Mutations in a nanobody designed against the thioesterase YigI

The target was the medium/long-chain acyl-CoA thioesterase YigI from the Terrabacteria group, possibly a single domain of it: MSIERERLLQLLHRPRFHQFLGLQLEEAKEGYVKLRLPYRDDFLGDEGGTYIHGGVIASLIDVAGDFALITVYGRGLPTVDLRIDYLRPAQKGDLFAEAAVVKGGRTLGVADITVTNGAGKKIAVGRGLYSTAGT

The starting nanobody, numbered sequentially along its chain, was: EVQLVESGGGLVQPGGSLRLSCAASGFDDDVYMMSWVRQAPGKGLEWVSYIGVSSSWINYADSVKGRFTISRDNSKNTLYLQMNSLRAEDTASYYCARRDYDRGGKYVWGQGTLVTVSS

The two are predicted to dock like this:
Amino acid sequence: MSIERERLLQLLHRPRFHQFLGLQLEEAKEGYVKLRLPYRDDFLGDEGGTYIHGGVIASLIDVAGDFALITVYGRGLPTVDLRIDYLRPAQKGDLFAEAAVVKGGRTLGVADITVTNGAGKKIAVGRGLYSTAGT
Amino acid sequence: EVQLVESGGGLVQPGGSLRLSCAASGFDDDVYMMSWVRQAPGKGLEWVSYIGVSSSWINYADSVKGRFTISRDNSKNTLYLQMNSLRAEDTASYYCARRDYDRGGKYVWGQGTLVTVSS
Repeated sequence: MSIERERLLQLLHRPRFHQFLGLQLEEAKEGYVKLRLPYRDDFLGDEGGTYIHGGVIASLIDVAGDFALITVYGRGLPTVDLRIDYLRPAQKGDLFAEAAVVKGGRTLGVADITVTNGAGKKIAVGRGLYSTAGT
Repeated sequence: EVQLVESGGGLVQPGGSLRLSCAASGFDDDVYMMSWVRQAPGKGLEWVSYIGVSSSWINYADSVKGRFTISRDNSKNTLYLQMNSLRAEDTASYYCARRDYDRGGKYVWGQGTLVTVSS
């Protein structure tokens, strides 16, 4: 059974911040998404720098974890906590986040996220906690 | 131990209605999207419908759209399928299914409940 891609894309592209990031949906299935962050110079840590800012990577992780849970819950879920281990400097280029649901409950859901570059090297790993409480 | 138990099947005339239930137990506070799947005699499995945890995340197979309604009550850990305007081709064993976080996301299935639509 495939997840209804059109509804998921609507949720992904409606927030202005997601539009600012330029997020793209590469893949979605039950409890899993893969997002792409297309590179642009605005993401660099400083002018003339060579590495993508850690806050941009954190934003990608946050959205990917949220959307993995959205494939199961069917609505946007507020972030409660986010823990990130940055493993490698992110050179210029697209980044990819794969997120999978670890566990979903009535009040909290948990997702794991891995960020890779275009060569498949791990840039960061994260874990997100999201509120699944009603409303 | 996790368990899914379907009920509500039976013999019904064409054009009739039945309401299936699926009771989930052993999942503690864990929730997941849930599905109905059916198997007609001598046929393969056919996906019927799914519902997300928030109940707004719903889809149906074209063969049942407009006739069947999926719903769930999370406080009772119960999944439902209201089947209206039943036809002979709806004759099947109906199973509920969901994934289990503790089994690496593998599906857990019920034993099924038989629906027979016959004059």

All structures and binding outcomes described here were predicted by a model, and none was measured.

Step 1. Trp57Glu changed a CDR2 residue that lay against the target's Arg7, Leu8, Leu11 and Gly74 and hydrogen-bonded to its Thr71 backbone. The parent sequence, at this point the starting design, was predicted to remain by far the better binder. The mutant could not be placed reliably on the target. Glutamate might have paired with Arg7, but was probably a poor cover for two leucines.

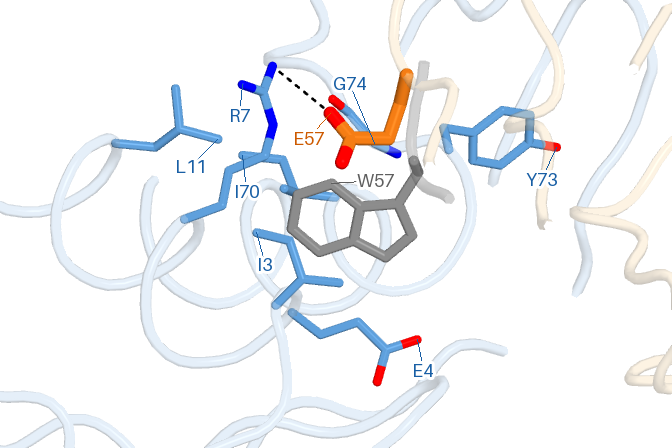
Trp57Glu near the target's Glu4, Arg7, Leu11 and Gly74, with the old side chain gray, the new one orange and target residues blue. Here and below, any dashes link polar atoms that lie close in one sampled model; some don't hold up in repeat predictions, and the text doesn't count them.

Step 2. Asp30Glu + Tyr107Leu altered a CDR1 salt bridge to the target's Lys103 and a CDR3 hydrogen bond to its Glu30. Carrying both, the binder was predicted to bind far worse than the parent, and its position became uncertain. The longer acid may have fitted badly, and leucine could not keep the hydrogen bond, but this step did not separate the effects.

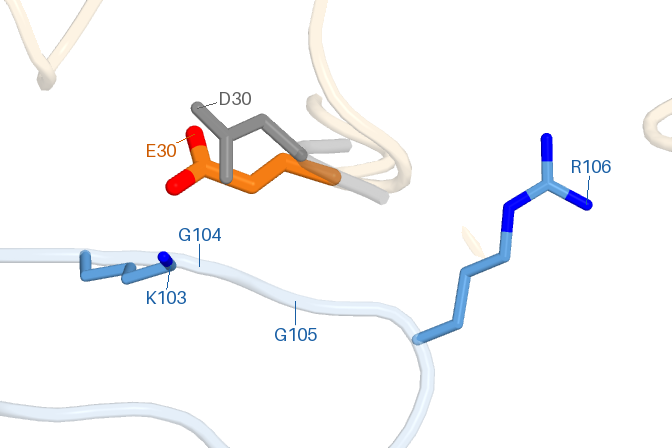
Asp30Glu beside the target's Lys103, Gly104 and Arg106.

Step 3. Trp57Phe returned to the ring that covered the target's Arg7, Leu8 and Leu11. In predicted binding, the mutant was greatly inferior to the parent, with no dependable complex. Aromatic character alone seemed insufficient in this setting: phenylalanine is smaller and lacks the indole NH that could bond to the target's Thr71 backbone.

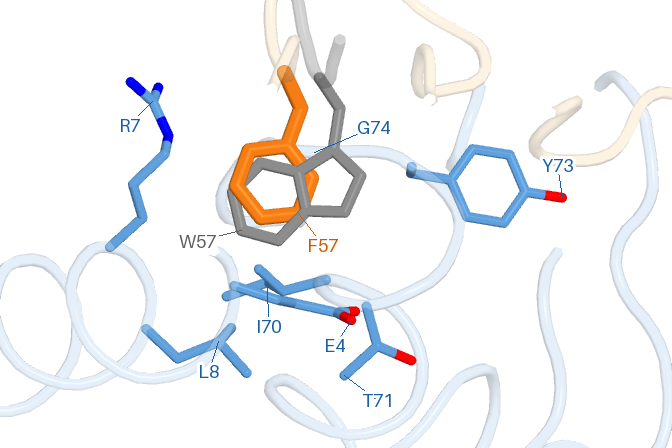
Trp57Phe among the target's Arg7, Leu8, Thr71 and Gly74.

Step 4. Ser54Thr modified a CDR2 residue that touched the target's Arg75 and bonded to the Tyr73 backbone through both main chain and side chain. Predicted affinity improved, and the mutant became the parent sequence. Threonine preserved these interactions and also packed against Tyr73. Its extra methyl group probably added contact without sacrificing the hydroxyl.

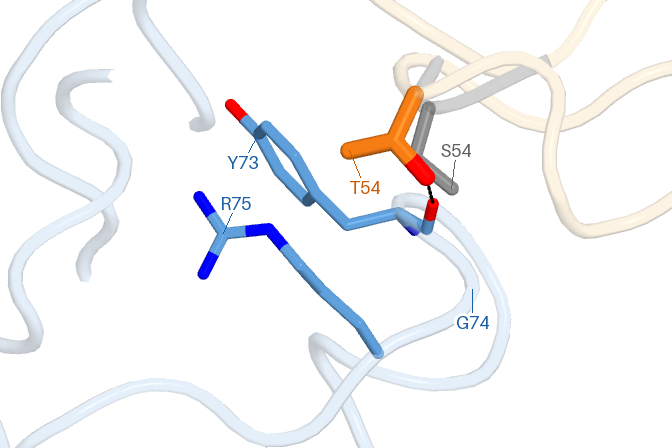
Ser54Thr next to the target's Tyr73, Gly74 and Arg75.

Step 5. Tyr32Ser + Tyr50Phe changed a CDR1 ring resting on the target's Val72 and a CDR2 ring that touched Met1 and hydrogen-bonded to the Glu4 backbone. The model marked this as probably a much worse binder than the parent and found no convincing arrangement for it. Losing either the ring at 32 or the hydroxyl at 50 could have been responsible.

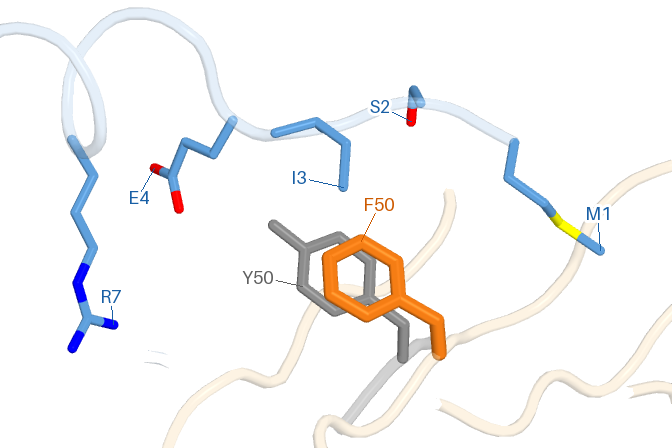
Tyr50Phe near the target's Met1, Ile3 and Glu4.

Step 6. Tyr101Ile replaced a CDR3 residue that lay along the target's strand from Val101 to Gly104 and hydrogen-bonded to the Gly104 backbone. The outcome was a large predicted loss of binding relative to the parent, leaving the geometry unresolved. A short, branched side chain presumably could neither cover the strand nor supply the bond.

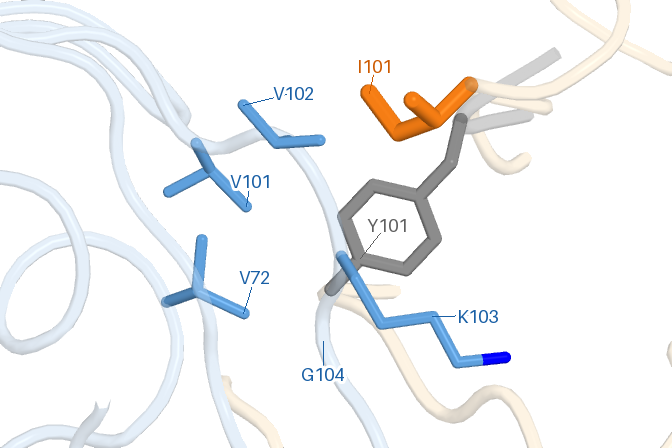
Tyr101Ile beside the target's Val101, Val102, Lys103 and Gly104.

Step 7. Val53Ala + Tyr101Leu altered the same tyrosine and a CDR2 valine that packed against the target's Val72 and Tyr73, with a main-chain bond to Val72. The parent was expected to remain much the stronger binder, and the mutant had no trustworthy placement. A second aliphatic residue at 101 may have shared isoleucine's shortcomings, although reduced packing at 53 could also have explained the result.

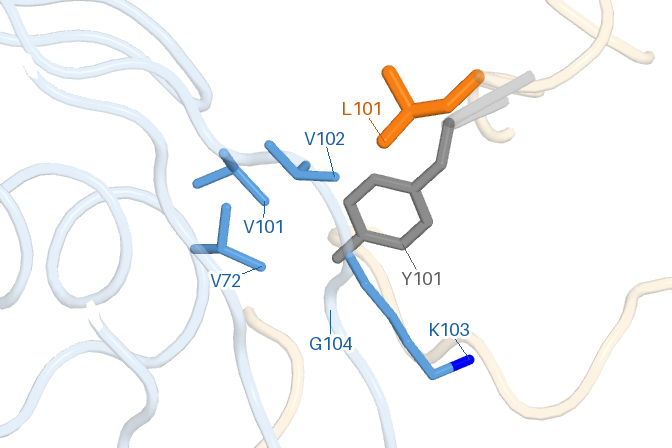
Tyr101Leu against the target's strand from Val101 to Gly104.

Step 8. Tyr32Trp enlarged the ring that rested on the target's Val72. With tryptophan, the binder was predicted to bind far worse than the parent, and no credible complex emerged. The indole may have been too bulky, though the single known contact offered little explanation.

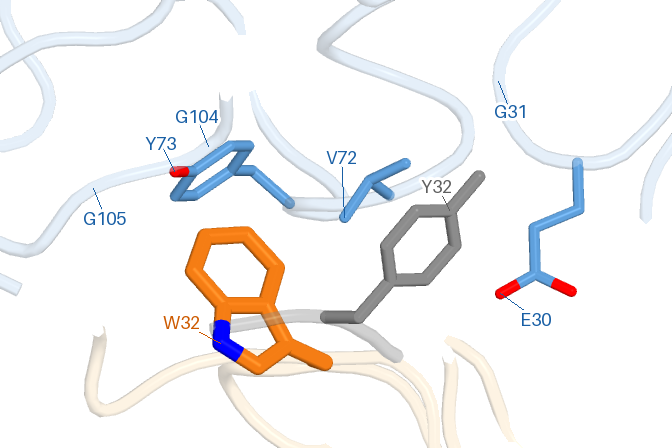
Tyr32Trp near the target's Glu30, Val72 and Tyr73.

Step 9. Tyr107Arg exchanged the CDR3 residue that hydrogen-bonded to the target's Glu30. In modelled binding, the mutant was about on par with the parent, which was retained. Arginine formed a salt bridge to the same glutamate. Either hydrogen-bond donor apparently sufficed, and the cost of desolvating a charge may have offset the added attraction.

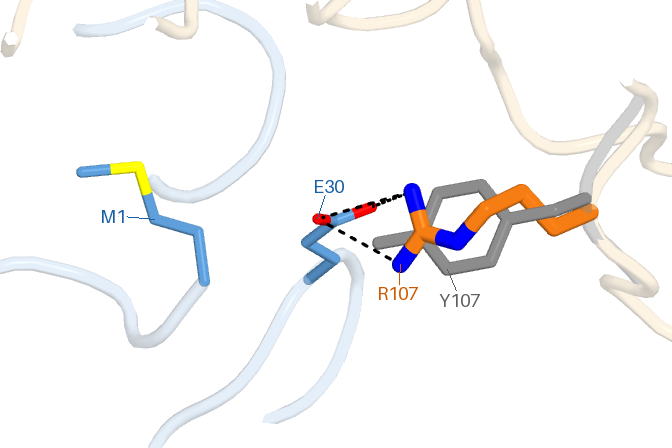
Tyr107Arg with the target's Met1 and Glu30.

Step 10. Met33Tyr changed a CDR1 residue in contact with the target's Ile3, Glu30 and Val72. Predicted affinity fell far below that of the parent, and the binding mode was left in doubt. A rigid ring probably fitted poorly in a space that flexible methionine could adapt to.

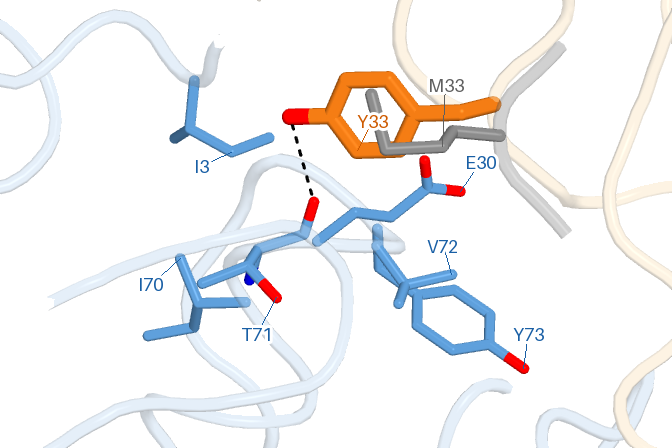
Met33Tyr among the target's Ile3, Glu30, Thr71 and Val72.

Step 11. Tyr107Leu, this time alone, replaced the hydrogen-bond partner of the target's Glu30. It was judged a probably much weaker binder than the parent, without a reliable orientation. Since tyrosine and arginine both served here, the carboxylate appeared to need a polar partner. This mutation may therefore have been enough to account for step 2, leaving the effect of Asp30Glu unknown.

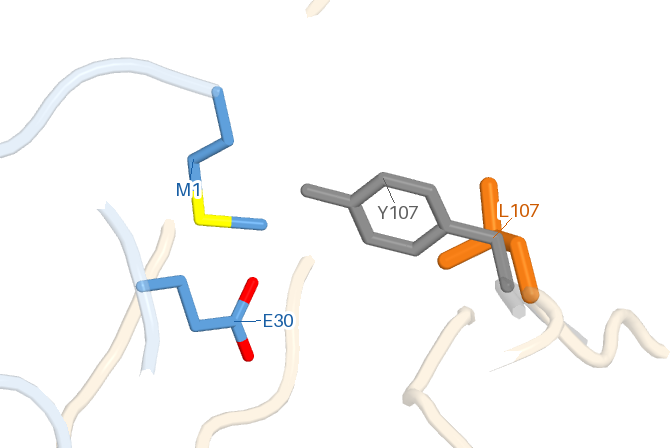
Tyr107Leu near the target's Met1 and Glu30.

Step 12. Gly52Met added a side chain where CDR2 had only grazed the target's Val72 and Tyr73. The result was a predicted gain in binding, and the mutant became the parent sequence. Methionine packed against the target's Ile3 and the stretch from Thr71 to Gly74. The binder lost two hydrogen bonds, from Trp57 to the Thr71 backbone and from its Ile58 backbone to Arg7. Filling the vacant space evidently outweighed them.

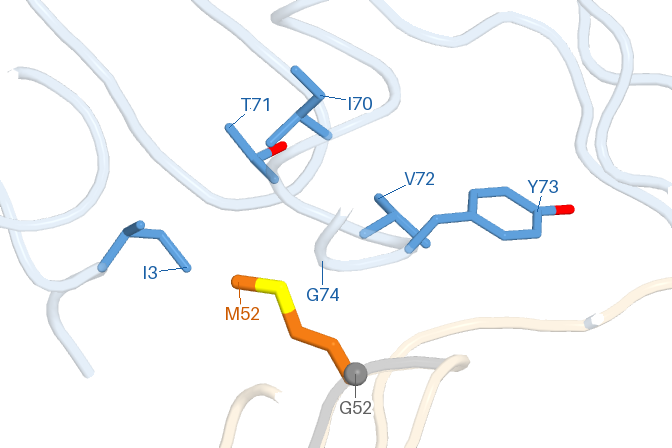
Gly52Met beside the target's Ile3 and Thr71 to Gly74.

Step 13. Met33Arg + Trp57Phe replaced a methionine now touching the target's Met1, Ile3 and Glu30, and a tryptophan that hydrogen-bonded to Glu4 while covering Arg7, Leu8, Leu11 and Gly74. The double mutant was predicted to outperform the parent and took its place. Arg33 formed salt bridges with the target's Glu4 and Glu30 and bonded to its Thr71 backbone, while Phe57 packed against Ile3, Glu4 and Arg7. The binder's Tyr50 switched its bond from the backbone of Glu4 to the side chain, Met52 reached Glu4, and Asp29 gained a main-chain bond to Arg106. Contacts with the target's Met1 were lost. Trp57Phe had fared badly in step 3, so Arg33 and Met52 may have taken over tryptophan's duties, although neither mutation was tested alone on this parent.

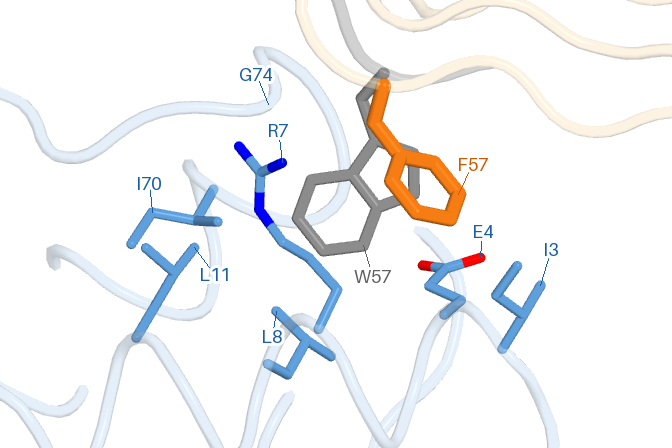
Trp57Phe near the target's Ile3, Glu4, Arg7 and Leu11.

Step 14. Met52Gly removed the side chain lying against the target's Glu4 and Thr71 to Gly74. With glycine restored, the binder was expected to bind far worse than the parent, and its location was uncertain. Earlier parents had managed with glycine, which suggested that the interface containing Arg33 and Phe57 had come to depend on methionine's packing.

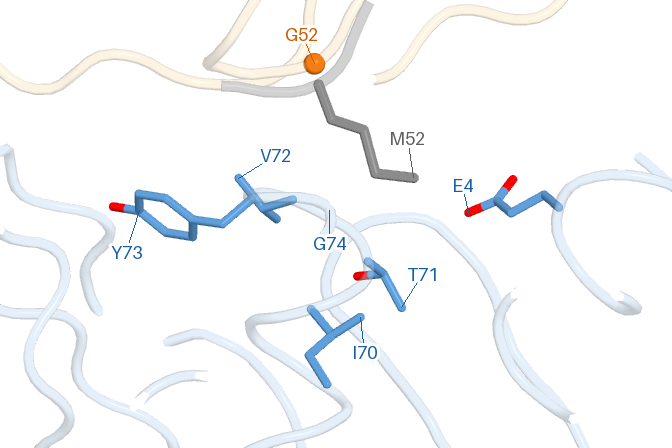
Met52Gly by the target's Glu4 and Thr71 to Gly74.

Step 15. Val53Thr changed the residue that packed against the target's Val72 and Tyr73 and formed a main-chain bond with Val72. In predicted binding, the mutant was much inferior to the parent and yielded no dependable structure for the complex. The two side chains are similar in shape, so placing a hydroxyl in a nonpolar contact was the likely cost.

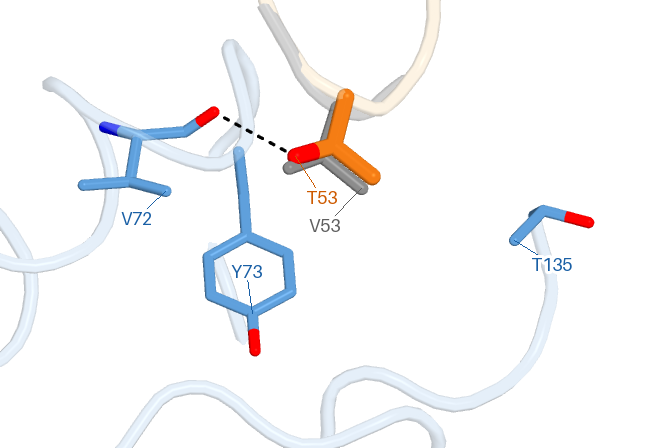
Val53Thr beside the target's Val72, Tyr73 and Thr135.

Step 16. Met52Gly + Ser56Thr altered the methionine covering the target's Glu4 and Thr71 to Gly74, together with a CDR2 serine that hydrogen-bonded to the Gly74 backbone. Computed affinity was greatly reduced from the parent's, with no settled binding mode. Met52Gly alone had done the same, so the step showed only that threonine did not rescue it.

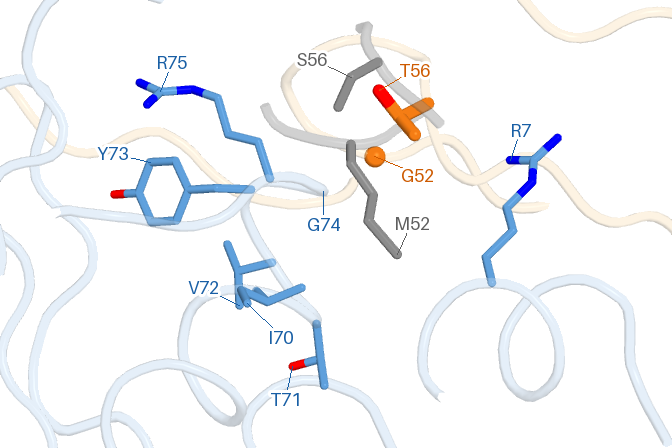
Met52Gly + Ser56Thr near the target's Arg7 and Thr71 to Arg75.

The best design was the product of step 13, carrying Met33Arg + Gly52Met + Ser54Thr + Trp57Phe. Its interface was modelled with confidence, and it was predicted to bind far better than the starting nanobody.

Its sequence was: EVQLVESGGGLVQPGGSLRLSCAASGFDDDVYRMSWVRQAPGKGLEWVSYIMVTSSFINYADSVKGRFTISRDNSKNTLYLQMNSLRAEDTASYYCARRDYDRGGKYVWGQGTLVTVSS

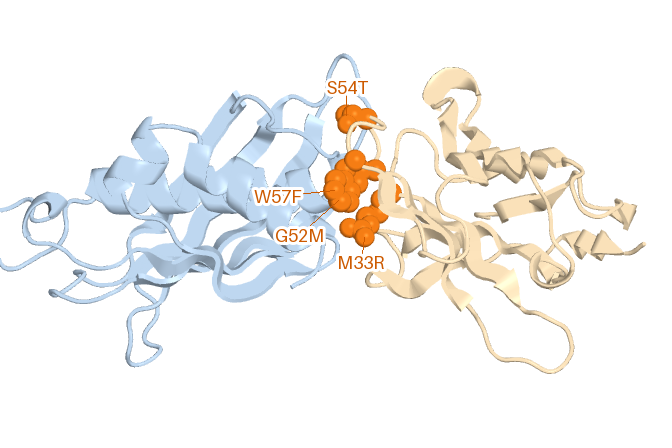
The whole final complex, with the target pale blue, the binder pale orange and the side chains that differ from the start as orange spheres.

The predictions favored close packing on the target's helix end and adjoining loop, from Thr71 to Arg75. On the binder, this meant a flexible hydrophobic side chain at 52, nonpolar valine at 53, threonine at 54 and tyrosine at 32. The target's Glu4 and Glu30 were best met by cations and hydrogen-bond donors: Arg33, Tyr50, Arg99, and tyrosine or arginine at 107. The binder's Tyr101 supplied a ring and a hydroxyl for the strand ending at Gly104. Its Asp29 and Asp30 paired with the target's Arg106 and Lys103, though neither was tested alone. Position 57 suited an aromatic ring against the target's N-terminal helix, with phenylalanine favored only in a design that also carried Arg33 and Met52.

The predictions disfavored added ring bulk at binder positions 32 and 33, a hydroxyl at 53, an acid at 57, aliphatic replacements at 101 and 107, and a return to glycine at 52.